Interviewer: The target is a transglutaminase-like domain-containing protein: MTMTNTPRQDSPFEKPVRVRAGFSLTFDVPYATPMIFVVQPQDRLSPTGTRQRIIDQRPLAAAEGIHTYTDTHGNLIWRTVAQPGEFTIGHDLIAEIERRPDPQLPGLRKMMVEELPDDVLQYLLPSRYVDSDLVSAEAWERFGNVQGGWAQVQAVCDYLFDTCVYGYGSNSTTTASQALGSGRAVCRDFAHMGVAFCRALNIPARYVCGYMPDIDYPPDPVPMDFHAWFEAFIDGEWRTFDARHNIPRTGRVLIAQGRDASDVAFTTSFGSAKLVNMKVWADETDFDNTLDIAPNPRIF

The starting design is a 73-residue minibinder: DSEISVYIEEDEDGEPAFVIVVITDPDGNETEEVFDADELDSVEDSFKPSGKDIYYALKLAKRFLKYYRKRRR

In silico complex, binder last:
Amino acid sequence: MTMTNTPRQDSPFEKPVRVRAGFSLTFDVPYATPMIFVVQPQDRLSPTGTRQRIIDQRPLAAAEGIHTYTDTHGNLIWRTVAQPGEFTIGHDLIAEIERRPDPQLPGLRKMMVEELPDDVLQYLLPSRYVDSDLVSAEAWERFGNVQGGWAQVQAVCDYLFDTCVYGYGSNSTTTASQALGSGRAVCRDFAHMGVAFCRALNIPARYVCGYMPDIDYPPDPVPMDFHAWFEAFIDGEWRTFDARHNIPRTGRVLIAQGRDASDVAFTTSFGSAKLVNMKVWADETDFDNTLDIAPNPRIF
Amino acid sequence: DSEISVYIEEDEDGEPAFVIVVITDPDGNETEEVFDADELDSVEDSFKPSGKDIYYALKLAKRFLKYYRKRRR
């Protein structure tokens, strides 16, 4: 195989990046089953402009009867009753994202708790999978002497990346302290452990899920999947961190955020629906492409 | 604040050969540093961080190298 070089990050004059993203899920549904899905990205602003903009989108298959509402974390939620038989639900979209890797900001200070705005305080508290109260002594022992806010959270990410093994050993009930104890994690657990240490250090942090394409990075031959990472509130803004990869990435498309995975479970079934197929795509696309072109997974 | 970008160049066997660090200042000026991947592992002990940007760039470069090697294993 010919060696593949990672392209350089470009100058500040480059246009935004466009990401073609989406998913298709197929369930075997034995009885009419109420379901909710946390799967729809939306426009997001940053202090300097637009962080992500949904240029175009469409539902795929079985879109009838989907009711959309906004939850208490600001996420768009799909709500439906899946009918018996084969039920397929999906989404296809083009997002426009600032062309820059996750900012590396080691000089940003840690805010005192009394300086925090009201609407981030909920992200200091323990939650179902972020049992931050159980890791407080470890958090302060390991990271208490790290100067700065951003740098302290990055030290957490470095530690988790260095000490945890990606793979088996967790399930849908695994908490942050359990994942830390086992040292085995998937992206969900890395995000929960990162959030747990941040909250123990009095830094508001929240669980984030979305798409992460391989922009300016060699494509991974593994099939695309959804990804989870976290944000921490540092120096007045939510800042992106990803202990699973622990490198800056370009073109993240945010779907949702919450206290932990319980607020943003990709699918929730109130019955016996069984997932039998999943396809996810997230790829850089040209500015003149439209949704008329067949969805990836063929675009590779 | 300056922005830091890191790139990995592979040899013919798919192993990291060079790590390229690009620092872009707030005015858009770019500087580039190139490290031999094998030498980067040992640089921390001999490196004196005379400038904040170079120190952070080295730390970021090591994170990329760690990720790249871990992914390949």
């Amino acid at each position: 195989m010919t060696m593949t070089n990672t392209p350089r990050q470009d100058s500040p004059f480059e246009k935004p990046v466009r990401v073609r993203a989406g998913f298709s899920l197929t369930f075997d549904v034995p009885y009419a089953t109420p379901m909710i899905f946390v799967v729809q990205p939306q426009d997001r602003l940053s202090p300097t402009g637009t962080r992500q903009r949904i240029i175009d989108q469409r539902p795929l298959a079985a879109a009838e009867g989907i009711h959309t509402y906004t939850d208490t974390h600001g996420n768009l939620i799909w709500r439906t009753v899946a009918q018996p038989g084969e039920f397929t639900i999906g989404h296809d979209l083009i997002a426009e994202i600032e062309r820059r890797p996750d900012p590396q900001l080691p000089g940003l200070r840690k805010m005192m708790v009394e300086e925090l705005p009201d609407d981030v305080l909920q992200y200091l508290l323990p939650s179902r999978y972020v049992d931050s109260d159980l890791v407080s002594a470890e958090a302060w022992e390991r990271f208490g002497n790290v100067q700065g806010g951003w740098a302290q959270v990055q030290a957490v990410c470095d530690y988790l990346f260095d000490t945890c093994v990606y793979g088996y050993g967790s399930n849908s009930t695994t908490t942050a302290s359990q994942a830390l104890g086992s040292g085995r994690a998937v992206c969900r657990d890395f995000a929960h452990m990162g959030v747990a240490f941040c909250r123990a250090l009095n830094i508001p942090a929240r669980y984030v899920c979305g798409y992460m394409p391989d922009i300016d990075y060699p494509p991974d031959p593994v099939p695309m999947d959804f990804h989870a990472w976290f944000e921490a509130f540092i120096d007045g803004e939510w800042r992106t961190f990803d202990a699973r990869h622990n490198i800056p990435r370009t073109g993240r498309v945010l779907i949702a955020q919450g206290r932990d995975a319980s607020d943003v479970a990709f699918t929730t079934s109130f019955g016996s629906a069984k997932l039998v197929n999943m396809k996810v795509w997230a790829d850089e696309t040209d500015f003149d492409n439209t949704l008329d072109i067949a969805p990836n997974p063929r675009i590779f | 604040d300056s922005e830091i970008s890191v790139y990995i160049e592979e040899d013919e066997d798919g192993e990291p050969a060079f790590v390229i660090v690009v620092i872009t200042d707030p005015d858009g000026n770019e500087t580039e540093e190139v490290f031999d991947a094998d030498e980067l592992d040992s640089v921390e002990d001999s490196f004196k961080p005379s400038g904040k940007d170079i120190y952070y760039a080295l730390k970021l470069a090591k994170r990329f190298l760690k990720y790249y090697r871990k992914r390949r294993r």

How does it sit?

Designer: Mostly on its second helix. Binder Tyr56, Leu60, Phe64 and Tyr67 lie across target loops, including Pro106, Ile247 and Pro248, and against helical Phe161. Binder Glu3, Arg63 and Lys66 form salt bridges with target Arg100, Asp158 and Asp162, respectively. All structures and binding outcomes here are model predictions, not measurements.

Interviewer: The first trial is p.Glu10Leu/p.Tyr68Met. Binder Glu10 has no stable contact, and Tyr68 grazes target Tyr217. Is this a gain-of-binding variant?

Designer: No, predicted binding is neutral, so the parent sequence stays. Leu10 makes no lasting contact either, and Met68 still only grazes Tyr217.

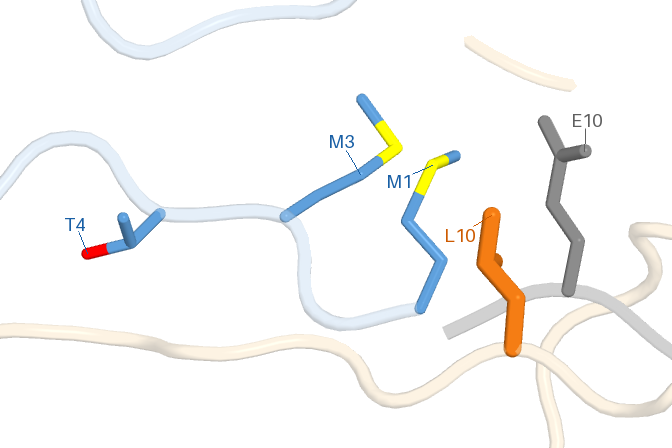
The p.Glu10Leu edit near target Met1, Met3 and Thr4, with the old side chain gray, the new orange and target residues blue. Dashes in these pictures mark polar contacts in a single prediction; the discussion ignores those that don't recur across predictions.

Interviewer: Should p.Tyr7His/p.Ile8Leu go into affinity maturation? In the binder's first strand, Tyr7 brushes target Thr6 and Arg8, while Ile8 has no regular partner.

Designer: Optional; predicted binding seems unaffected, and neither edit is kept. Neither new residue holds the target. The pose shifts, trading one hydrogen bond for another elsewhere.

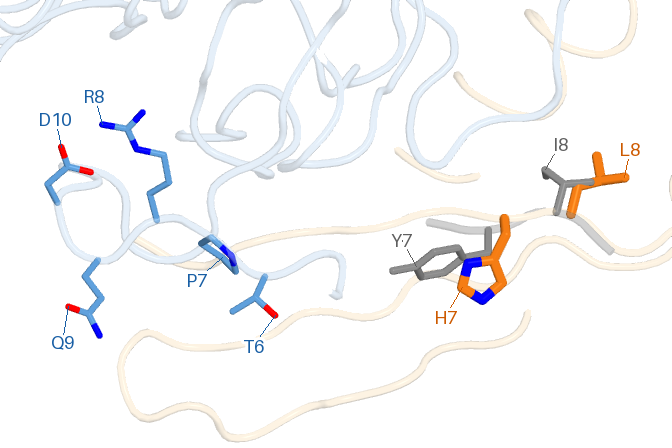
The p.Tyr7His/p.Ile8Leu edits beside target Thr6 through Asp10.

Interviewer: Binder Tyr67 rests against target Phe161, Tyr217, His245 and Ile247, while Glu10 is free. Your call on p.Glu10Lys/p.Tyr67Phe: keep, cut or indifferent?

Designer: Cut; predicted binding worsens. No reliable pose emerges, so I cannot separate the charge reversal from the lost hydroxyl.

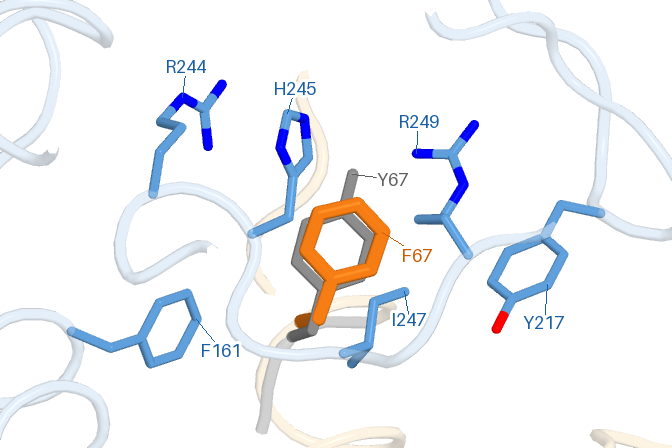
The p.Tyr67Phe edit among target Phe161, Tyr217, His245 and Ile247.

Interviewer: Which way does binding move with p.Glu30Gly? Glu30, in the binder's third strand, has no consistent contact.

Designer: Neither way in the prediction, and the parent sequence stands. Gly30 is equally uninvolved, although the pose moves.

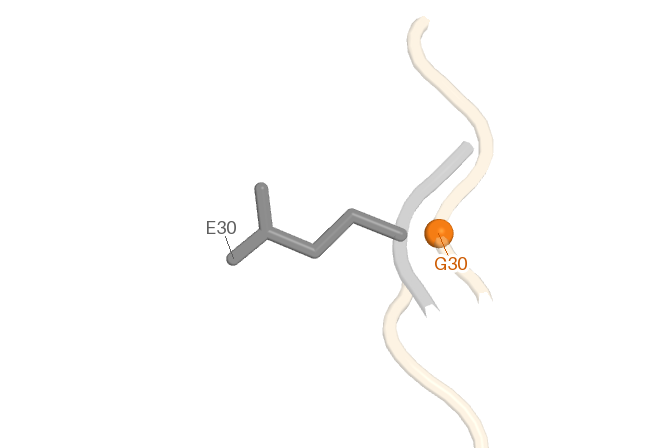
The p.Glu30Gly edit, with the old binder overlaid on the new pose and no target residue nearby.

Interviewer: Ile4, in the binder's first strand, also lacks a steady partner. Is p.Ile4Leu a gain, loss or wash?

Designer: A predicted gain, and it becomes the parent sequence. The binder resettles, and Leu4 forms a backbone-to-backbone hydrogen bond with target Gln104. Binder Glu3 now meets target Pro103 and Leu105, and Ser5 meets Pro101, though some helix contacts go. Leucine branches farther from the backbone than isoleucine, which may help the strand fit this loop.

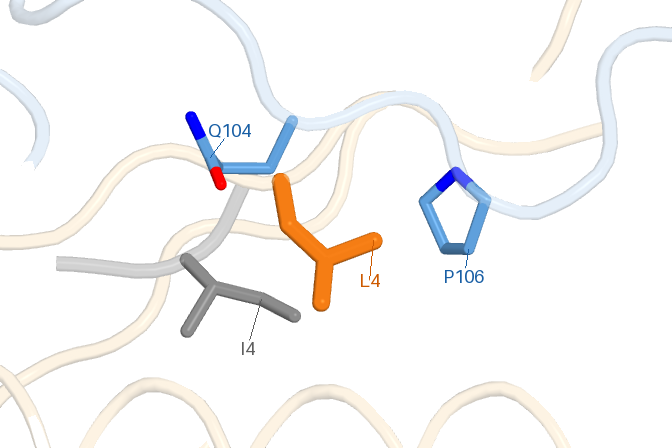
The p.Ile4Leu edit beside target Gln104 and Pro106.

Interviewer: Next is p.Glu32Gln/p.Arg63Gln/p.Tyr67Leu/p.Arg71Val. Binder Glu32 pairs with target Arg8, Arg63 bonds to Asn246's backbone, Tyr67 contacts Phe161, Tyr217 and Ile247, and Arg71 pairs with Asp214. What happens to the complex's strength?

Designer: It is predicted to weaken greatly, with no dependable pose. Removing several polar anchors together may be responsible, but no edit is isolated.

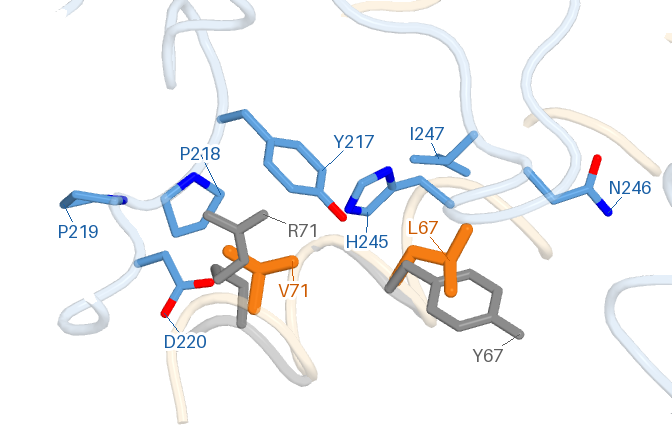
The p.Arg71Val/p.Tyr67Leu edits overlaid on the earlier pose, near target Tyr217, Pro218 and Ile247.

Interviewer: Does p.Ser5Thr/p.Val6Ala/p.Glu33Asp/p.Tyr67Leu gain binding? Besides Tyr67's contacts, binder Ser5 touches target Phe13 and Pro101, Val6 touches Pro248, and Glu33 bonds to Thr4 and Asn5.

Designer: No, it loses predicted binding and is dropped. Thr5 and Leu67 preserve their contacts, but Ala6 leaves Pro248 and Asp33 loses its hydrogen bonds. Those two shorter side chains are plausible causes.

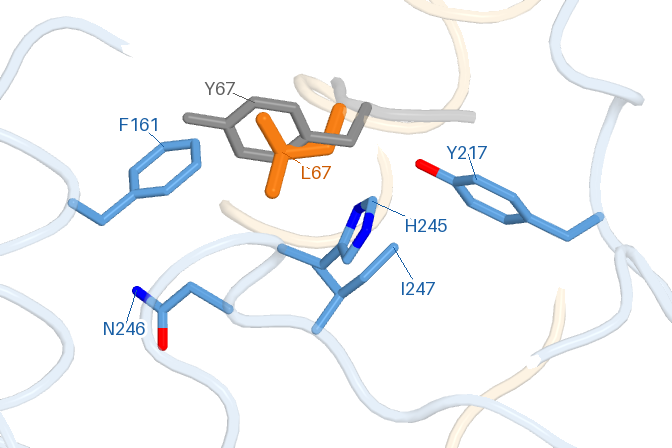
The p.Tyr67Leu edit near target Phe161, Tyr217 and Ile247.

Interviewer: Glu39, in the binder's first helix, hydrogen-bonds to target Met1 and Thr2. Should p.Glu39Thr go forward?

Designer: No; it seems to undermine predicted binding. Thr39 loses those contacts and the pose shifts. Threonine probably lacks the reach and charge to hold the target's N-terminus.

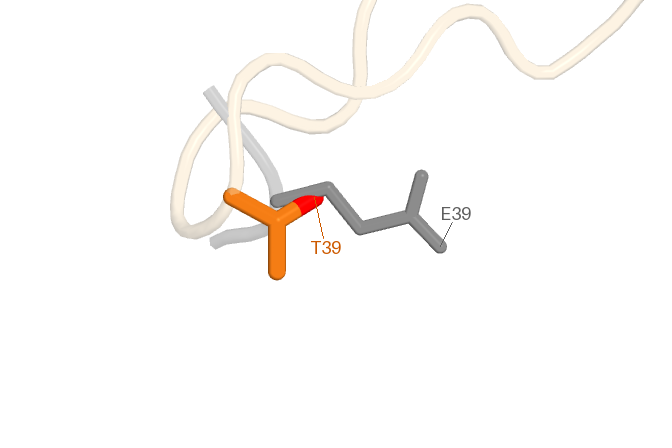
The p.Glu39Thr edit, with the old binder overlaid on the new pose and no target residue nearby.

Interviewer: Leu58, in the binder's second helix, leans on target Met1. Keep p.Leu58Pro, cut it, or indifferent?

Designer: Cut; predicted binding worsens sharply, and the placement becomes uncertain. Proline lacks the backbone hydrogen a helix needs, so it probably distorts the main binding element.

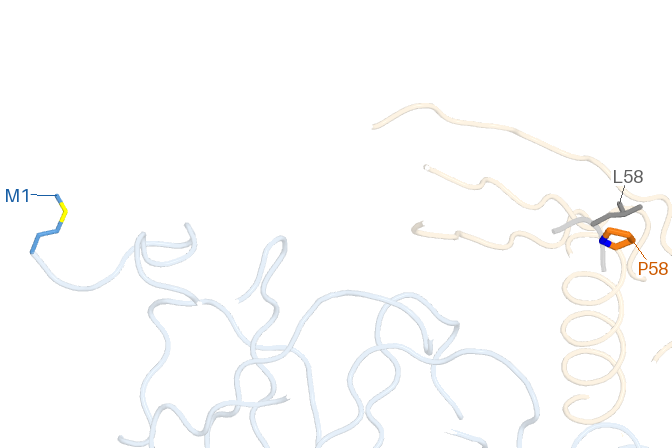
The p.Leu58Pro edit near target Met1.

Interviewer: Binder Glu3 pairs with target Arg100, and Phe64 sits against Tyr217, Ile247 and Pro248. Which direction for p.Glu3Tyr/p.Phe64Trp?

Designer: Steeply downward in the prediction, with no credible pose. Tyrosine cannot make the salt bridge, and tryptophan may crowd the loops; either could matter.

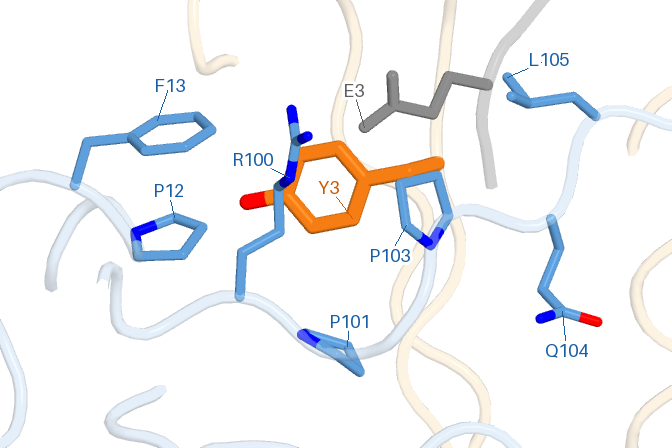
The p.Glu3Tyr edit near target Arg100, Pro103 and Leu105.

Interviewer: Now p.Glu30Asn/p.Glu33His/p.Arg63Tyr/p.Tyr68Val. In this parent sequence, Glu30 bonds to target Arg8 and Ser11, Glu33 to Thr4 and Asn5, and Arg63 to Asn246, while Tyr68 touches Tyr217 and Pro218. Gain, loss or wash?

Designer: A large predicted loss. Without a trustworthy pose, I can only suspect that too many contacts are disturbed at once.

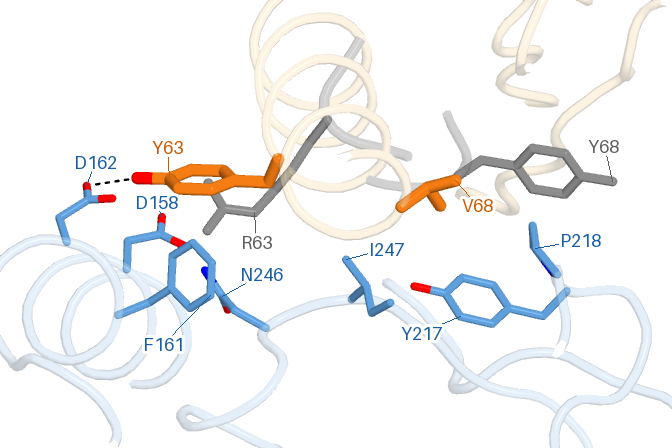
The p.Arg63Tyr/p.Tyr68Val edits near target Asp158, Tyr217, Pro218 and Asn246.

Interviewer: What does p.Asp1Ser/p.Phe64Ile do to the complex? Binder Asp1 skims target Gly107 and Leu108, and Phe64 lies against Tyr217, Ile247 and Pro248.

Designer: It strengthens it in the prediction, giving a new parent sequence. Ser1 hydrogen-bonds to Gly107's backbone and nestles against Leu108. Ile64 retains Tyr217 and Pro248 as the pose shifts. A small hydrogen-bonding residue and a compact hydrophobe may fit these loops better, but their contributions are inseparable.

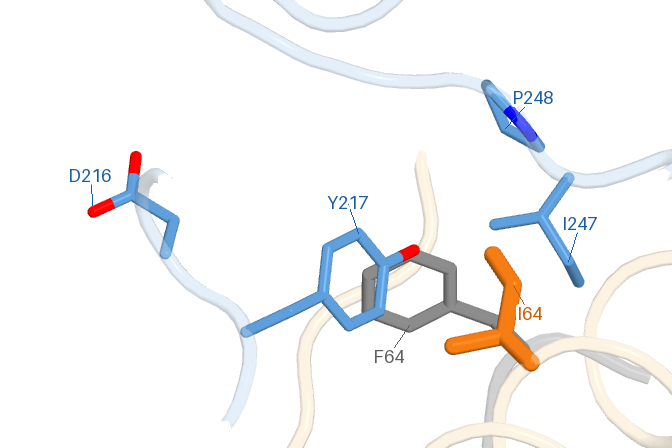
The p.Phe64Ile edit near target Tyr217, Ile247 and Pro248.

Interviewer: Binder Tyr56 touches target Pro106 and Ala151, and Lys59 pairs with Asp158. Is p.Tyr56Phe/p.Lys59Arg a gain-of-binding variant?

Designer: No, it loses predicted binding, so the parent sequence remains. Both replacements keep their partners. Binder Ser1 loses target Leu108 and Ile64 loses Tyr217, but the local contacts offer no explanation.

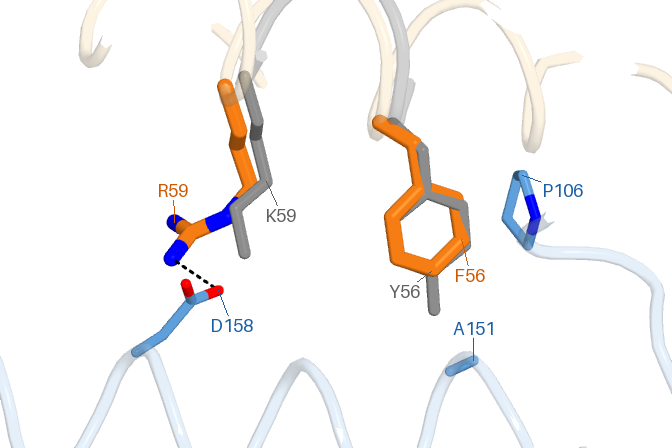
The p.Tyr56Phe/p.Lys59Arg edits beside target Pro106, Ala151 and Asp158.

Interviewer: Should p.Ser1Ala/p.Lys52Trp/p.Tyr67Ser/p.Arg71Thr advance? Binder Ser1 bonds to target Gly107, Lys52 is free, Tyr67 contacts Tyr217, Ile247 and Arg249, and Arg71 pairs with Asp214 and Asp220, close to the similarly charged Arg249.

Designer: No; it seems to undermine predicted binding severely. Ala1 loses the hydrogen bond, and Trp52 finds no partner. In a shifted pose, Ser67 meets Phe161 and bonds to Asn246, while Thr71 touches only Ile247. These contacts may be too little to replace those lost.

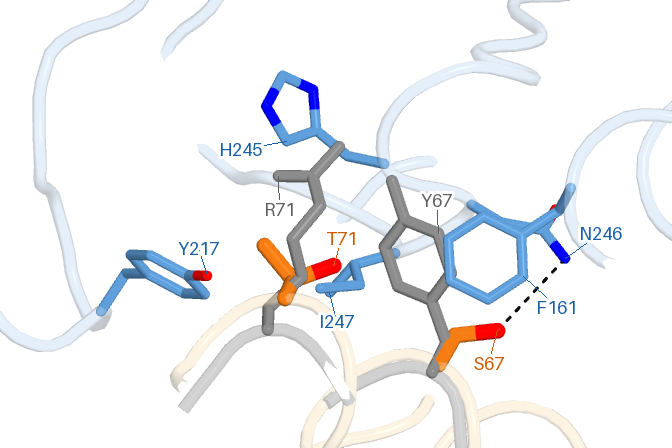
The p.Arg71Thr/p.Tyr67Ser edits, with the old binder overlaid on the new pose, near target Phe161, Asn246 and Ile247.

Interviewer: And p.Lys52Pro/p.Tyr56Asn/p.Tyr67Asp/p.Arg71Leu? Binder Lys52, Tyr67 and Arg71 start as just described, with Tyr56 on target Pro106 and Ala151. Keep, cut or indifferent?

Designer: Keep; predicted binding improves, and this becomes the parent sequence. The pose shifts, and Leu71 fits against target Phe161, His245 and Ile247. Asp67 touches Phe161 and Ile247 and bonds to Asn246, despite the negative Asp158 and Asp162 nearby. Asn56 retains Pro106, and Pro52 makes no stable contact. Leucine may cover this largely nonpolar patch better than threonine does, though no edit earns credit alone.

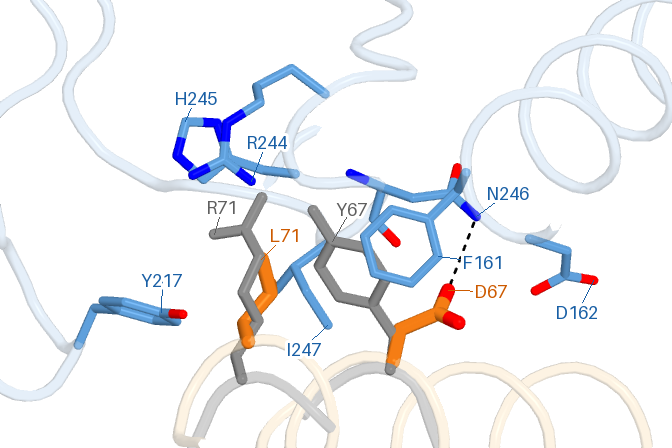
The p.Arg71Leu/p.Tyr67Asp edits, with the old binder overlaid on the new pose, near target Phe161, His245, Asn246 and Ile247.

Interviewer: Which design is best overall?

Designer: That last one, with a confidently modelled interface and far better predicted binding than the start. It carries p.Asp1Ser/p.Ile4Leu/p.Lys52Pro/p.Tyr56Asn/p.Phe64Ile/p.Tyr67Asp/p.Arg71Leu and reads: SSELSVYIEEDEDGEPAFVIVVITDPDGNETEEVFDADELDSVEDSFKPSGPDIYNALKLAKRILKDYRKLRR

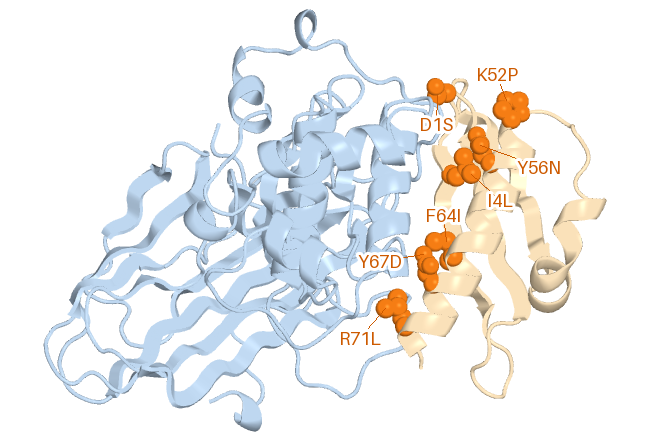
The final complex, with the target pale blue, the binder pale orange and changed side chains as orange spheres.

Interviewer: What does this target want from a binder?

Designer: The predictions favor a first strand running along the target loop from Arg100 to Gly107, with a small hydrogen-bonding residue at binder position 1, an acid at 3 and leucine at 4.

On the second helix, they favor aliphatic side chains at 60, 64 and 71, facing target Gln104, Pro248, Ile247 and Phe161. Positive residues at 63 and 66 complement target Asp158 and Asp162. Position 67 need not be aromatic, although a bond to Asn246 alone does not ensure a predicted gain.

They argue against proline in the middle of that helix and threonine in place of Glu39. More tentatively, since these edits come in groups, avoid removing the charge at 3 or 63, enlarging 64, or shrinking 6 and 33.